Interviewer: How does a small protein cover exposed hydrophobic side chains while satisfying the charges and backbone groups around them? That is the problem at this site on the anti-sigma B factor antagonist from Umezawaea.

The target sequence is: MTNVPPPTTAAEDVVVVVSGGDLDMDGASDLSIDLGLAISARPRAVIADLTAVRFLSAAGLSALERAHHHADAVHSRLAVVAAQRCVLLPLALTRLDAVLTMFRDLSAARTFVNDLLGAELGP

The starting minibinder, 74 residues long, is: MKEITIKEMQKYVEIVYRELEKKDKKGKSKKEKLFEFFQFLMEELYEIFPEEDYNLTIKSLSKLEELVLKKAKQ

Predicted starting complex, target first:
Amino acid sequence: MTNVPPPTTAAEDVVVVVSGGDLDMDGASDLSIDLGLAISARPRAVIADLTAVRFLSAAGLSALERAHHHADAVHSRLAVVAAQRCVLLPLALTRLDAVLTMFRDLSAARTFVNDLLGAELGP
Amino acid sequence: MKEITIKEMQKYVEIVYRELEKKDKKGKSKKEKLFEFFQFLMEELYEIFPEEDYNLTIKSLSKLEELVLKKAKQ
Repeated sequence: MTNVPPPTTAAEDVVVVVSGGDLDMDGASDLSIDLGLAISARPRAVIADLTAVRFLSAAGLSALERAHHHADAVHSRLAVVAAQRCVLLPLALTRLDAVLTMFRDLSAARTFVNDLLGAELGP
Repeated sequence: MKEITIKEMQKYVEIVYRELEKKDKKGKSKKEKLFEFFQFLMEELYEIFPEEDYNLTIKSLSKLEELVLKKAKQ
């Protein structure tokens, strides 16, 4: 039973968590819950789409940091999507942008994830 | 590299507050003004931190947020 060029790249292998508005204490709590649920399902990748976020608090940064470590622990790849300065500046100032896998748009993150999954499947 | 102190945080919060007072805009909600305040503070720190070899932790950022909220309630 070795015929496993795995067709396991089904849509359930990649989960997109969309977050927007204000990632204050309440918004960060919601994000943490959504990311936790997505990562706990042990997909191959989780994409945190933050492109609609207008404010990123310390609580939101903490949620992303915890999600990164959680994803790493279950061998899931977390990708974060944001291009707006209200997200990028807090990440740069805390150097969390050096820890997270970051993309400026969802298309780039999906290409990265697909390339990652394709490498595991071979050519 | 050194972590930003509370005294330094208070200084930068005050500087940004004064700049935003000069740019008073009719019709903005308190929430909009607060987010603008945070945005300008982040921009100011981003210009300074590479030159000053400072570091900002999530804990320090949380303290900055507390200082900004305190100022906005005045």

Designer: Target Phe55, Leu61, Leu89 and Leu93 offer greasy surface, with Asp22, Arg85 and Arg95 supplying charge. Every structure and binding effect we discuss is computed, not measured.

Interviewer: Each trial mutates the parent, meaning the best binder so far. At the outset, binder Phe38 touches target Phe55, binder Phe49 touches target Leu93, and binder Ile58 meets target Ala58, Leu61, Ser62 and Glu65. Does Phe38→Ile + Phe49→Tyr + Ile58→Leu weaken binding?

Designer: Yes, it is predicted to be weaker. Binder Ile38 still reaches target Phe55, but Tyr49 has no lasting partner, and Leu58 trades target Ala58 and Glu65 for Thr94. Binder Leu45 also leaves target Leu93, so poorer coverage of that leucine may contribute.

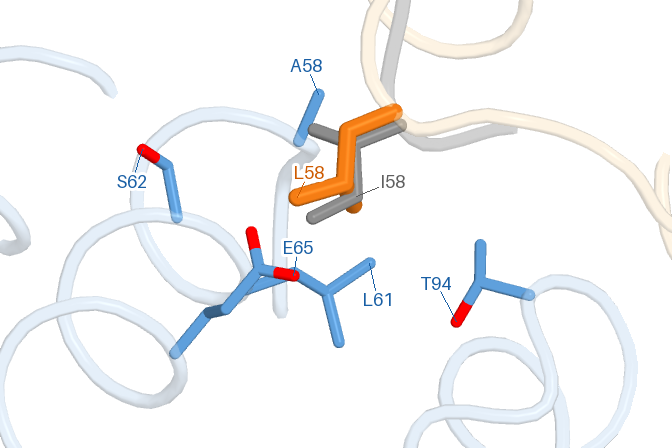
Ile58→Leu is shown with the old side chain gray, the new one orange, and target Ala58, Leu61, Ser62, Glu65 and Thr94 blue. The close-ups each come from a single predicted structure, whose polar contacts are dashed; the discussion ignores those that don't recur across predictions.

Interviewer: Binder Glu43, in helix 2, forms a salt bridge with target Arg85. Binder Glu65, in helix 3, hydrogen-bonds to the backbone of target Ala58. How does Glu43→Gln + Glu65→Val compare with the parent?

Designer: It probably falls far short, with no reliable bound arrangement. Glutamine lacks the charge and valine's side chain cannot hydrogen-bond, so either loss could matter.

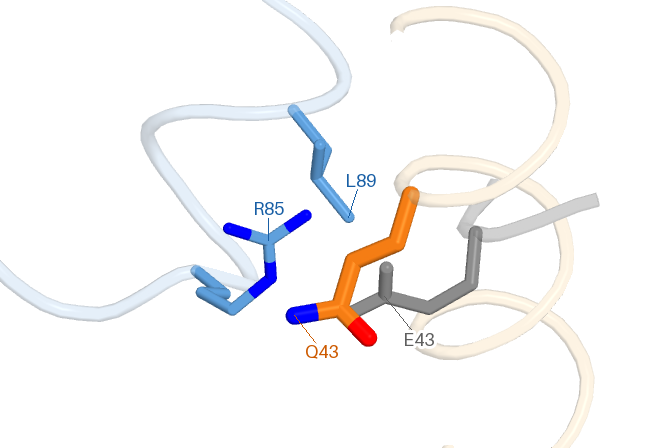
Glu43→Gln is overlaid on the parent's pose beside target Arg85 and Leu89.

Interviewer: Binder Phe35 lies against target Asp22 and Phe55, while binder Leu45 and Phe49 cover target Leu93. What follows from Phe35→Tyr + Leu45→Arg + Phe49→Lys?

Designer: Decline, predicted to be large. The binder's placement becomes uncertain, plausibly because two positive charges replace hydrophobic partners of a leucine.

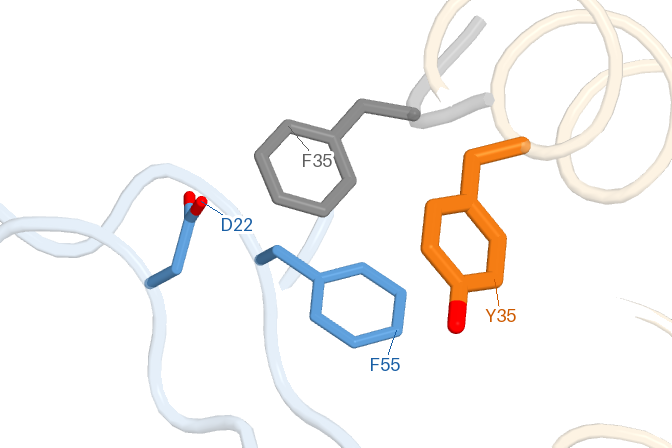
Phe35→Tyr appears with target Asp22 and Phe55.

Interviewer: Does Phe38→Met + Phe49→Met, replacing rings that touch target Phe55 and Leu93, make a weaker binder?

Designer: Yes, far weaker in the prediction, with no dependable pose. Methionine is hydrophobic, but its flexible chain may substitute poorly for a broad, rigid ring.

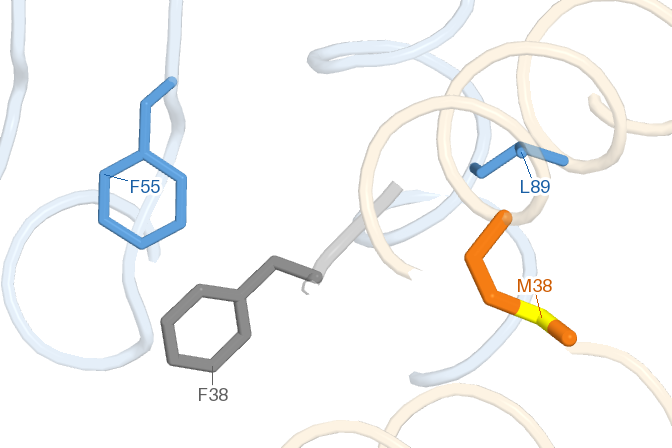
Phe38→Met is laid onto the parent's pose near target Phe55 and Leu89.

Interviewer: Binder Ile58 and Glu65 both contact target Ala58. Evaluate Ile58→Gln + Glu65→Asp against the parent.

Designer: It probably does much worse, and no trustworthy complex emerges. Glutamine brings polarity beside target Leu61, and aspartate may be too short for the backbone hydrogen bond.

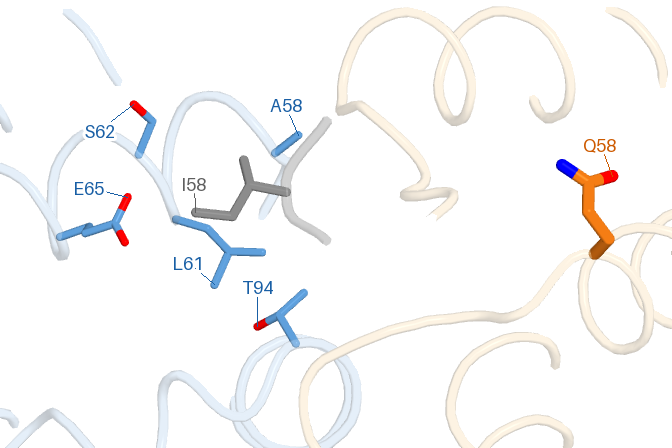
Ile58→Gln is superimposed on the parent's pose among target Ala58, Leu61, Ser62, Glu65 and Thr94.

Interviewer: Binder Ser62 only grazes target Ala58, whereas binder Glu65 rests against target Ser57 and Ala58. What is your word for Ser62→Tyr + Glu65→Lys?

Designer: Decline, and a steep one as computed. With no credible pose, I can only infer that tyrosine crowds the interface or that lysine cannot replace a hydrogen-bond acceptor.

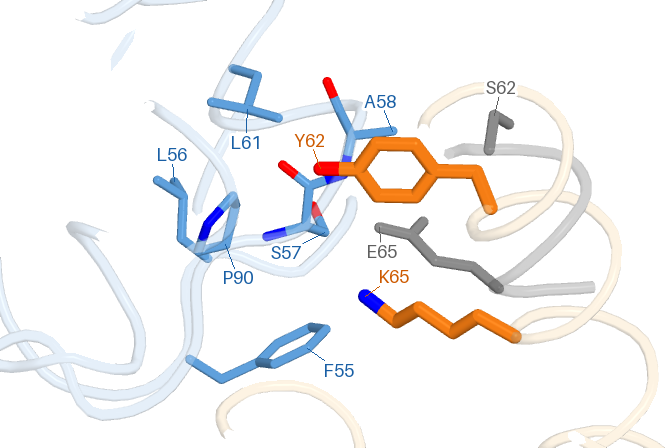
Ser62→Tyr + Glu65→Lys is placed on the parent's pose near target Phe55, Leu56, Ser57, Ala58, Leu61 and Pro90.

Interviewer: Binder Lys31 pairs with target Asp22, Gln39 touches target Cys86, and Glu65 holds the target backbone. Does Lys31→Arg + Gln39→Met + Glu65→Asp weaken binding?

Designer: Yes, predicted binding is far weaker, and the contacts cannot be trusted. Every variant so far that replaces binder Glu65 fares badly, suggesting that its reach and charge matter, though it never changes alone.

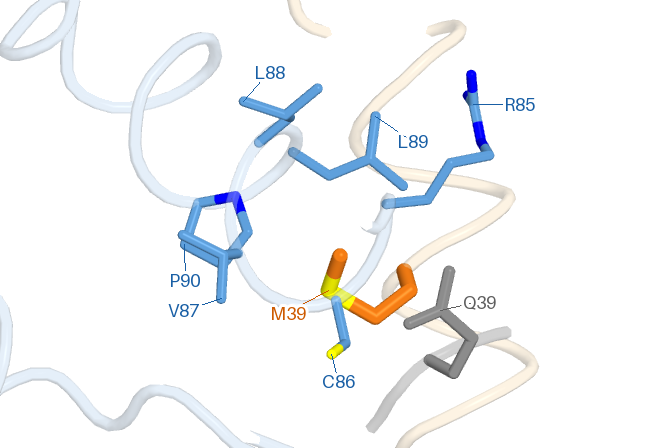
Gln39→Met is overlaid on the parent's pose beside target Arg85 through Pro90.

Interviewer: Binder Leu56, in the loop between helices 2 and 3, contacts target Leu93 and Thr94. How does Lys31→His + Leu56→Met + Ser62→Phe, which also changes the partners of target Asp22 and Ala58, compare?

Designer: It probably underperforms the parent badly, without a settled placement. Mostly neutral histidine may forfeit the salt bridge, and a ring at binder position 62 may again be too bulky.

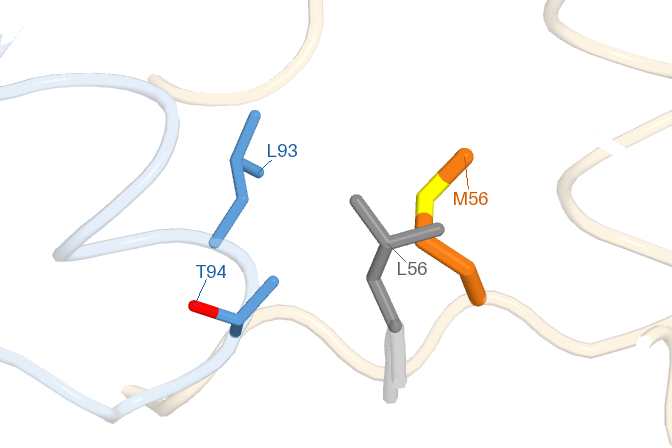
Leu56→Met is laid onto the parent's pose with target Leu93 and Thr94.

Interviewer: Give me a verdict on Gln39→Asn + Ser62→Asp, where the old residues touch target Cys86 and skim target Ala58.

Designer: Improvement, by prediction, so this becomes the parent. Binder Asn39 only brushes target Arg54, Phe55 and Cys86, and Asp62 stays at the fringe of target Ala58. Such light contacts do not explain the gain.

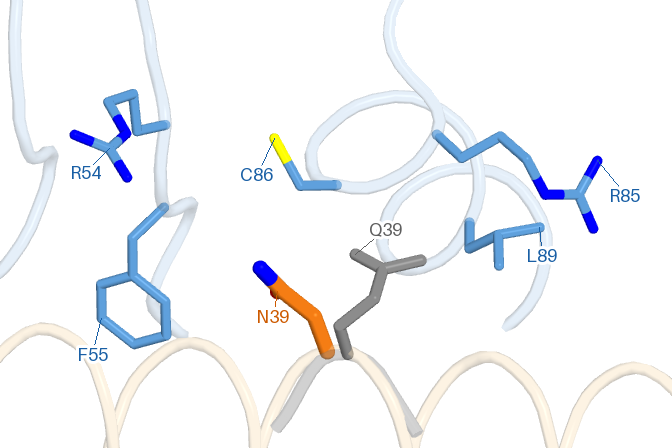
Gln39→Asn appears with target Arg54, Phe55, Arg85, Cys86 and Leu89.

Interviewer: Binder Phe35 covers target Phe55. Binder Phe49 and Leu56 meet target Leu93, Leu56 also through a hydrogen bond between backbones. Is Phe35→Ala + Phe49→Pro + Leu56→Ala a weaker binder?

Designer: Yes, it is expected to be much weaker, with no convincing pose. Shrinking three hydrophobic side chains probably removes too much packing, and proline may distort the loop.

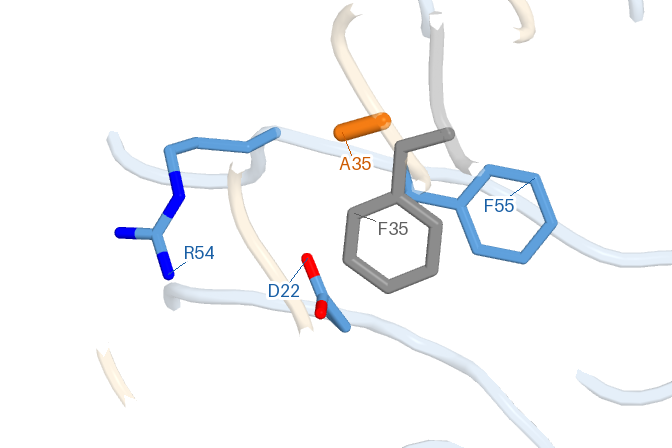
Phe35→Ala is shown beside target Asp22, Arg54 and Phe55.

Interviewer: Binder Asn55 hardly reaches target Arg95, and binder Leu61 sits against target Ala58 and Leu61. Evaluate Asn55→Thr + Leu61→Ile.

Designer: It probably outperforms the parent, and both mutations carry forward. Thr55 rests on target Arg95, and Ile61 adds target Thr94. Binder Asn39 now hydrogen-bonds to the backbone of target Arg54, and the backbones of binder Glu51 and Tyr54 bond to target Arg95. These gains may outweigh lost packing, including that of binder Phe49 on target Leu93.

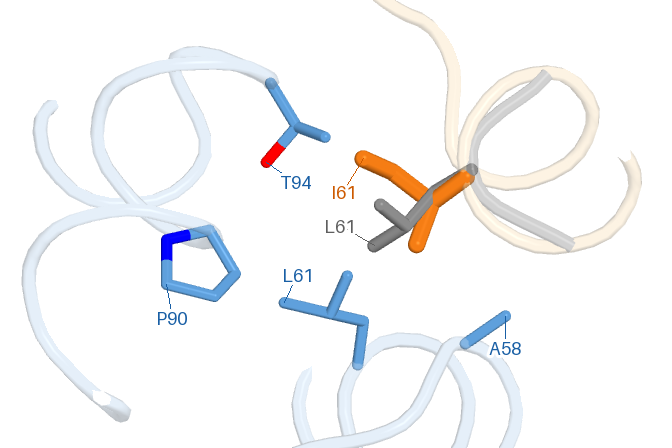
Leu61→Ile appears among target Ala58, Leu61, Pro90 and Thr94.

Interviewer: Binder Glu43 contacts target Arg85 and Leu89, and binder Leu56 holds target Leu93. A verdict on Glu43→Asp + Leu56→Val?

Designer: Decline, modelled as large. Asp43 keeps the salt bridge and Val56 still touches target Leu93, but the binder shifts, losing its backbone bonds from position 56 to target Leu93 and from Glu51 to target Arg95. Shorter side chains may pull it out of register.

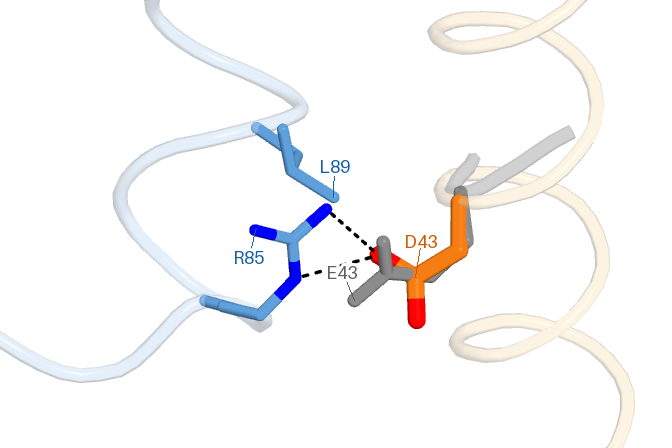
Glu43→Asp is shown with target Arg85 and Leu89.

Interviewer: In this parent, Met1 has no stable target contact and Pro50 just brushes target Arg95. Does Met1→Asn + Pro50→Thr weaken binding?

Designer: No, predicted binding is about the same, and the parent stays. Asn1 grazes target Arg95, while Thr50 has no regular partner. Binder Phe49 regains target Leu93 as Glu51 loses its bond to target Arg95, perhaps an even exchange.

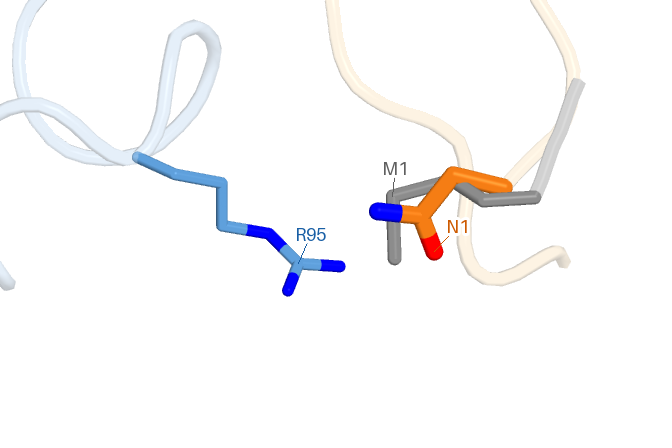
Met1→Asn appears near target Arg95.

Interviewer: Binder Glu43 pairs with target Arg85, and Glu52 lightly touches target Arg95. How does Glu43→Asp + Glu52→Gln compare with the parent?

Designer: It probably underperforms. The salt bridge survives, but Gln52 makes no lasting contact and binder Glu51 loses its backbone bond. Both Asp43 variants decline, hinting that length matters here as well as charge.

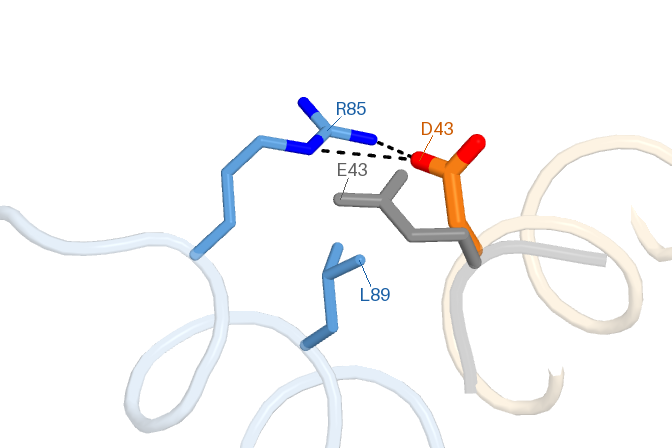
Glu43→Asp is drawn beside target Arg85 and Leu89.

Interviewer: Binder Phe35 and Phe38 share target Phe55, while the Glu51 backbone bonds to target Arg95. Sum up Phe35→Ile + Phe38→Tyr + Glu51→Val.

Designer: Improvement, as computed, making this the parent. Ile35 and Tyr38 both keep target Phe55, and Tyr38 adds a hydrogen bond to the backbone of target Leu56. Val51 retains its backbone bond and covers target Leu93. Binder Thr55 gains a bond to that leucine's backbone, though Tyr54 loses its bond to target Arg95. Extra packing and better-satisfied backbone groups plausibly help, but no single mutation can take the credit.

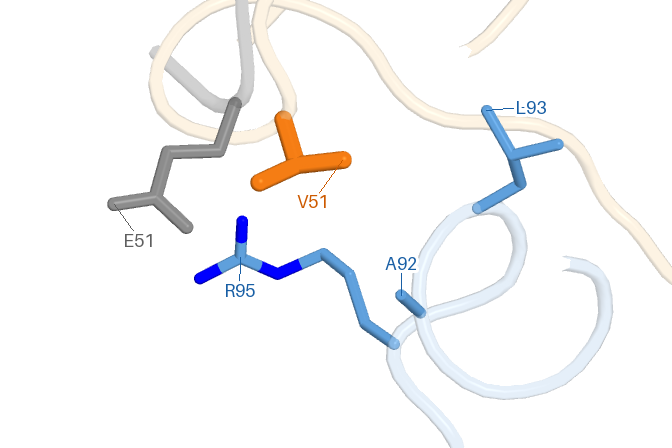
Glu51→Val appears with target Ala92, Leu93 and Arg95.

Interviewer: Binder Thr57 skims target Thr94, and Lys63 has no consistent target partner. Does Thr57→Ser + Lys63→Thr make a weaker binder?

Designer: No, modelled binding is essentially unchanged, so neither is kept. Ser57 still skims target Thr94 and Thr63 stays clear, suggesting that both positions are peripheral.

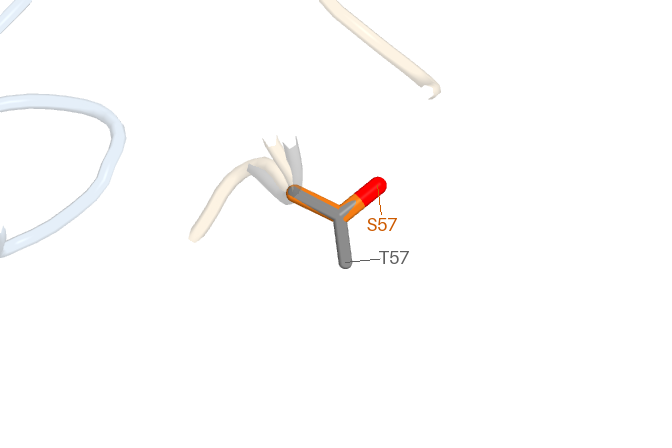
Thr57→Ser is shown with no target residue close enough to draw.

Interviewer: Binder Glu52 grazes target Arg95, while Leu69 makes no sustained contact. Evaluate Glu52→Gln + Leu69→Ala.

Designer: It probably matches the parent, which stays. Gln52 keeps the faint contact and Ala69 adds none. That tolerance points toward Asp43 as the likelier cause of the decline with Glu43→Asp + Glu52→Gln.

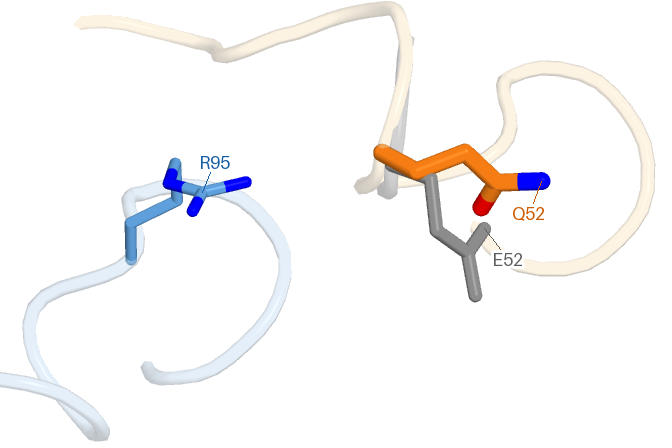
Glu52→Gln is drawn near target Arg95.

Interviewer: Binder Lys31 forms a salt bridge with target Asp22, and Thr57 brushes target Thr94. What is the effect of Lys31→Arg + Thr57→Ser?

Designer: None, or nearly so, in the prediction, and the parent stands. Arg31 pairs with both target Asp22 and Asp24, and Ser57 keeps its light contact. Binder Tyr38 loses its hydrogen bond, however, which may cancel any gain.

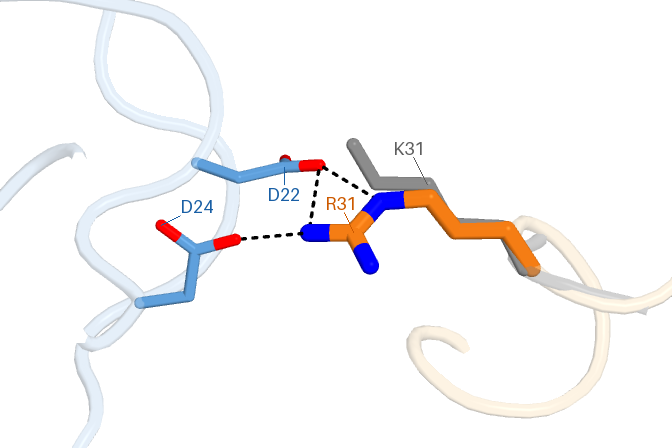
Lys31→Arg appears with target Asp22 and Asp24.

Interviewer: Which design comes out best overall?

Designer: The one carrying Phe35→Ile + Phe38→Tyr + Gln39→Asn + Glu51→Val + Asn55→Thr + Leu61→Ile + Ser62→Asp, predicted to bind far better than the start.

Its sequence is: MKEITIKEMQKYVEIVYRELEKKDKKGKSKKEKLIEFYNFLMEELYEIFPVEDYTLTIKSIDKLEELVLKKAKQ

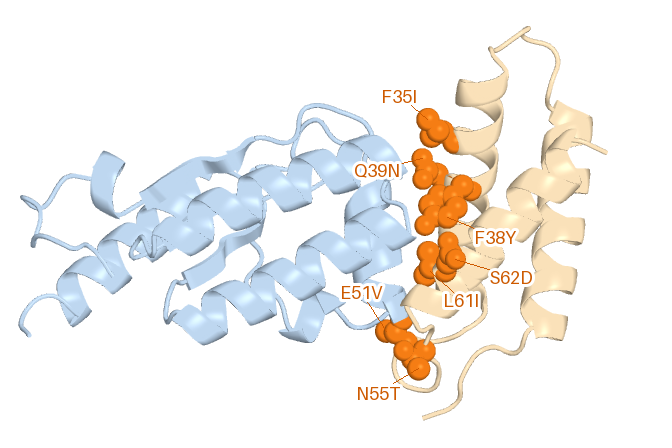
The whole final complex shows the target in pale blue and the binder in pale orange, with side chains that differ from the start as orange spheres.

Interviewer: What does this target want from a binder?

Designer: The predictions favor hydrophobic cover in three places. Binder Ile35 and Tyr38 meet target Phe55. Binder Met42, Leu45, Val51 and Leu56 surround target Leu93, with Tyr46 on neighboring target Leu89 and Ala92. Binder Ile58 and Ile61 lie against target Ala58 and Leu61.

They also favor polar groups that reach the target's backbone, supplied by binder Tyr38, Asn39, Thr55, Glu65 and the Leu56 backbone. For charge, they favor a positive residue at binder position 31 facing target Asp22, and glutamate at 43 facing target Arg85.

They disfavor charged replacements at binder positions 45 and 49, rings at 62, shorter side chains at 43 and 56, and replacing binder Ile58 or Glu65. Because the mutations come in groups, each of these preferences remains an inference.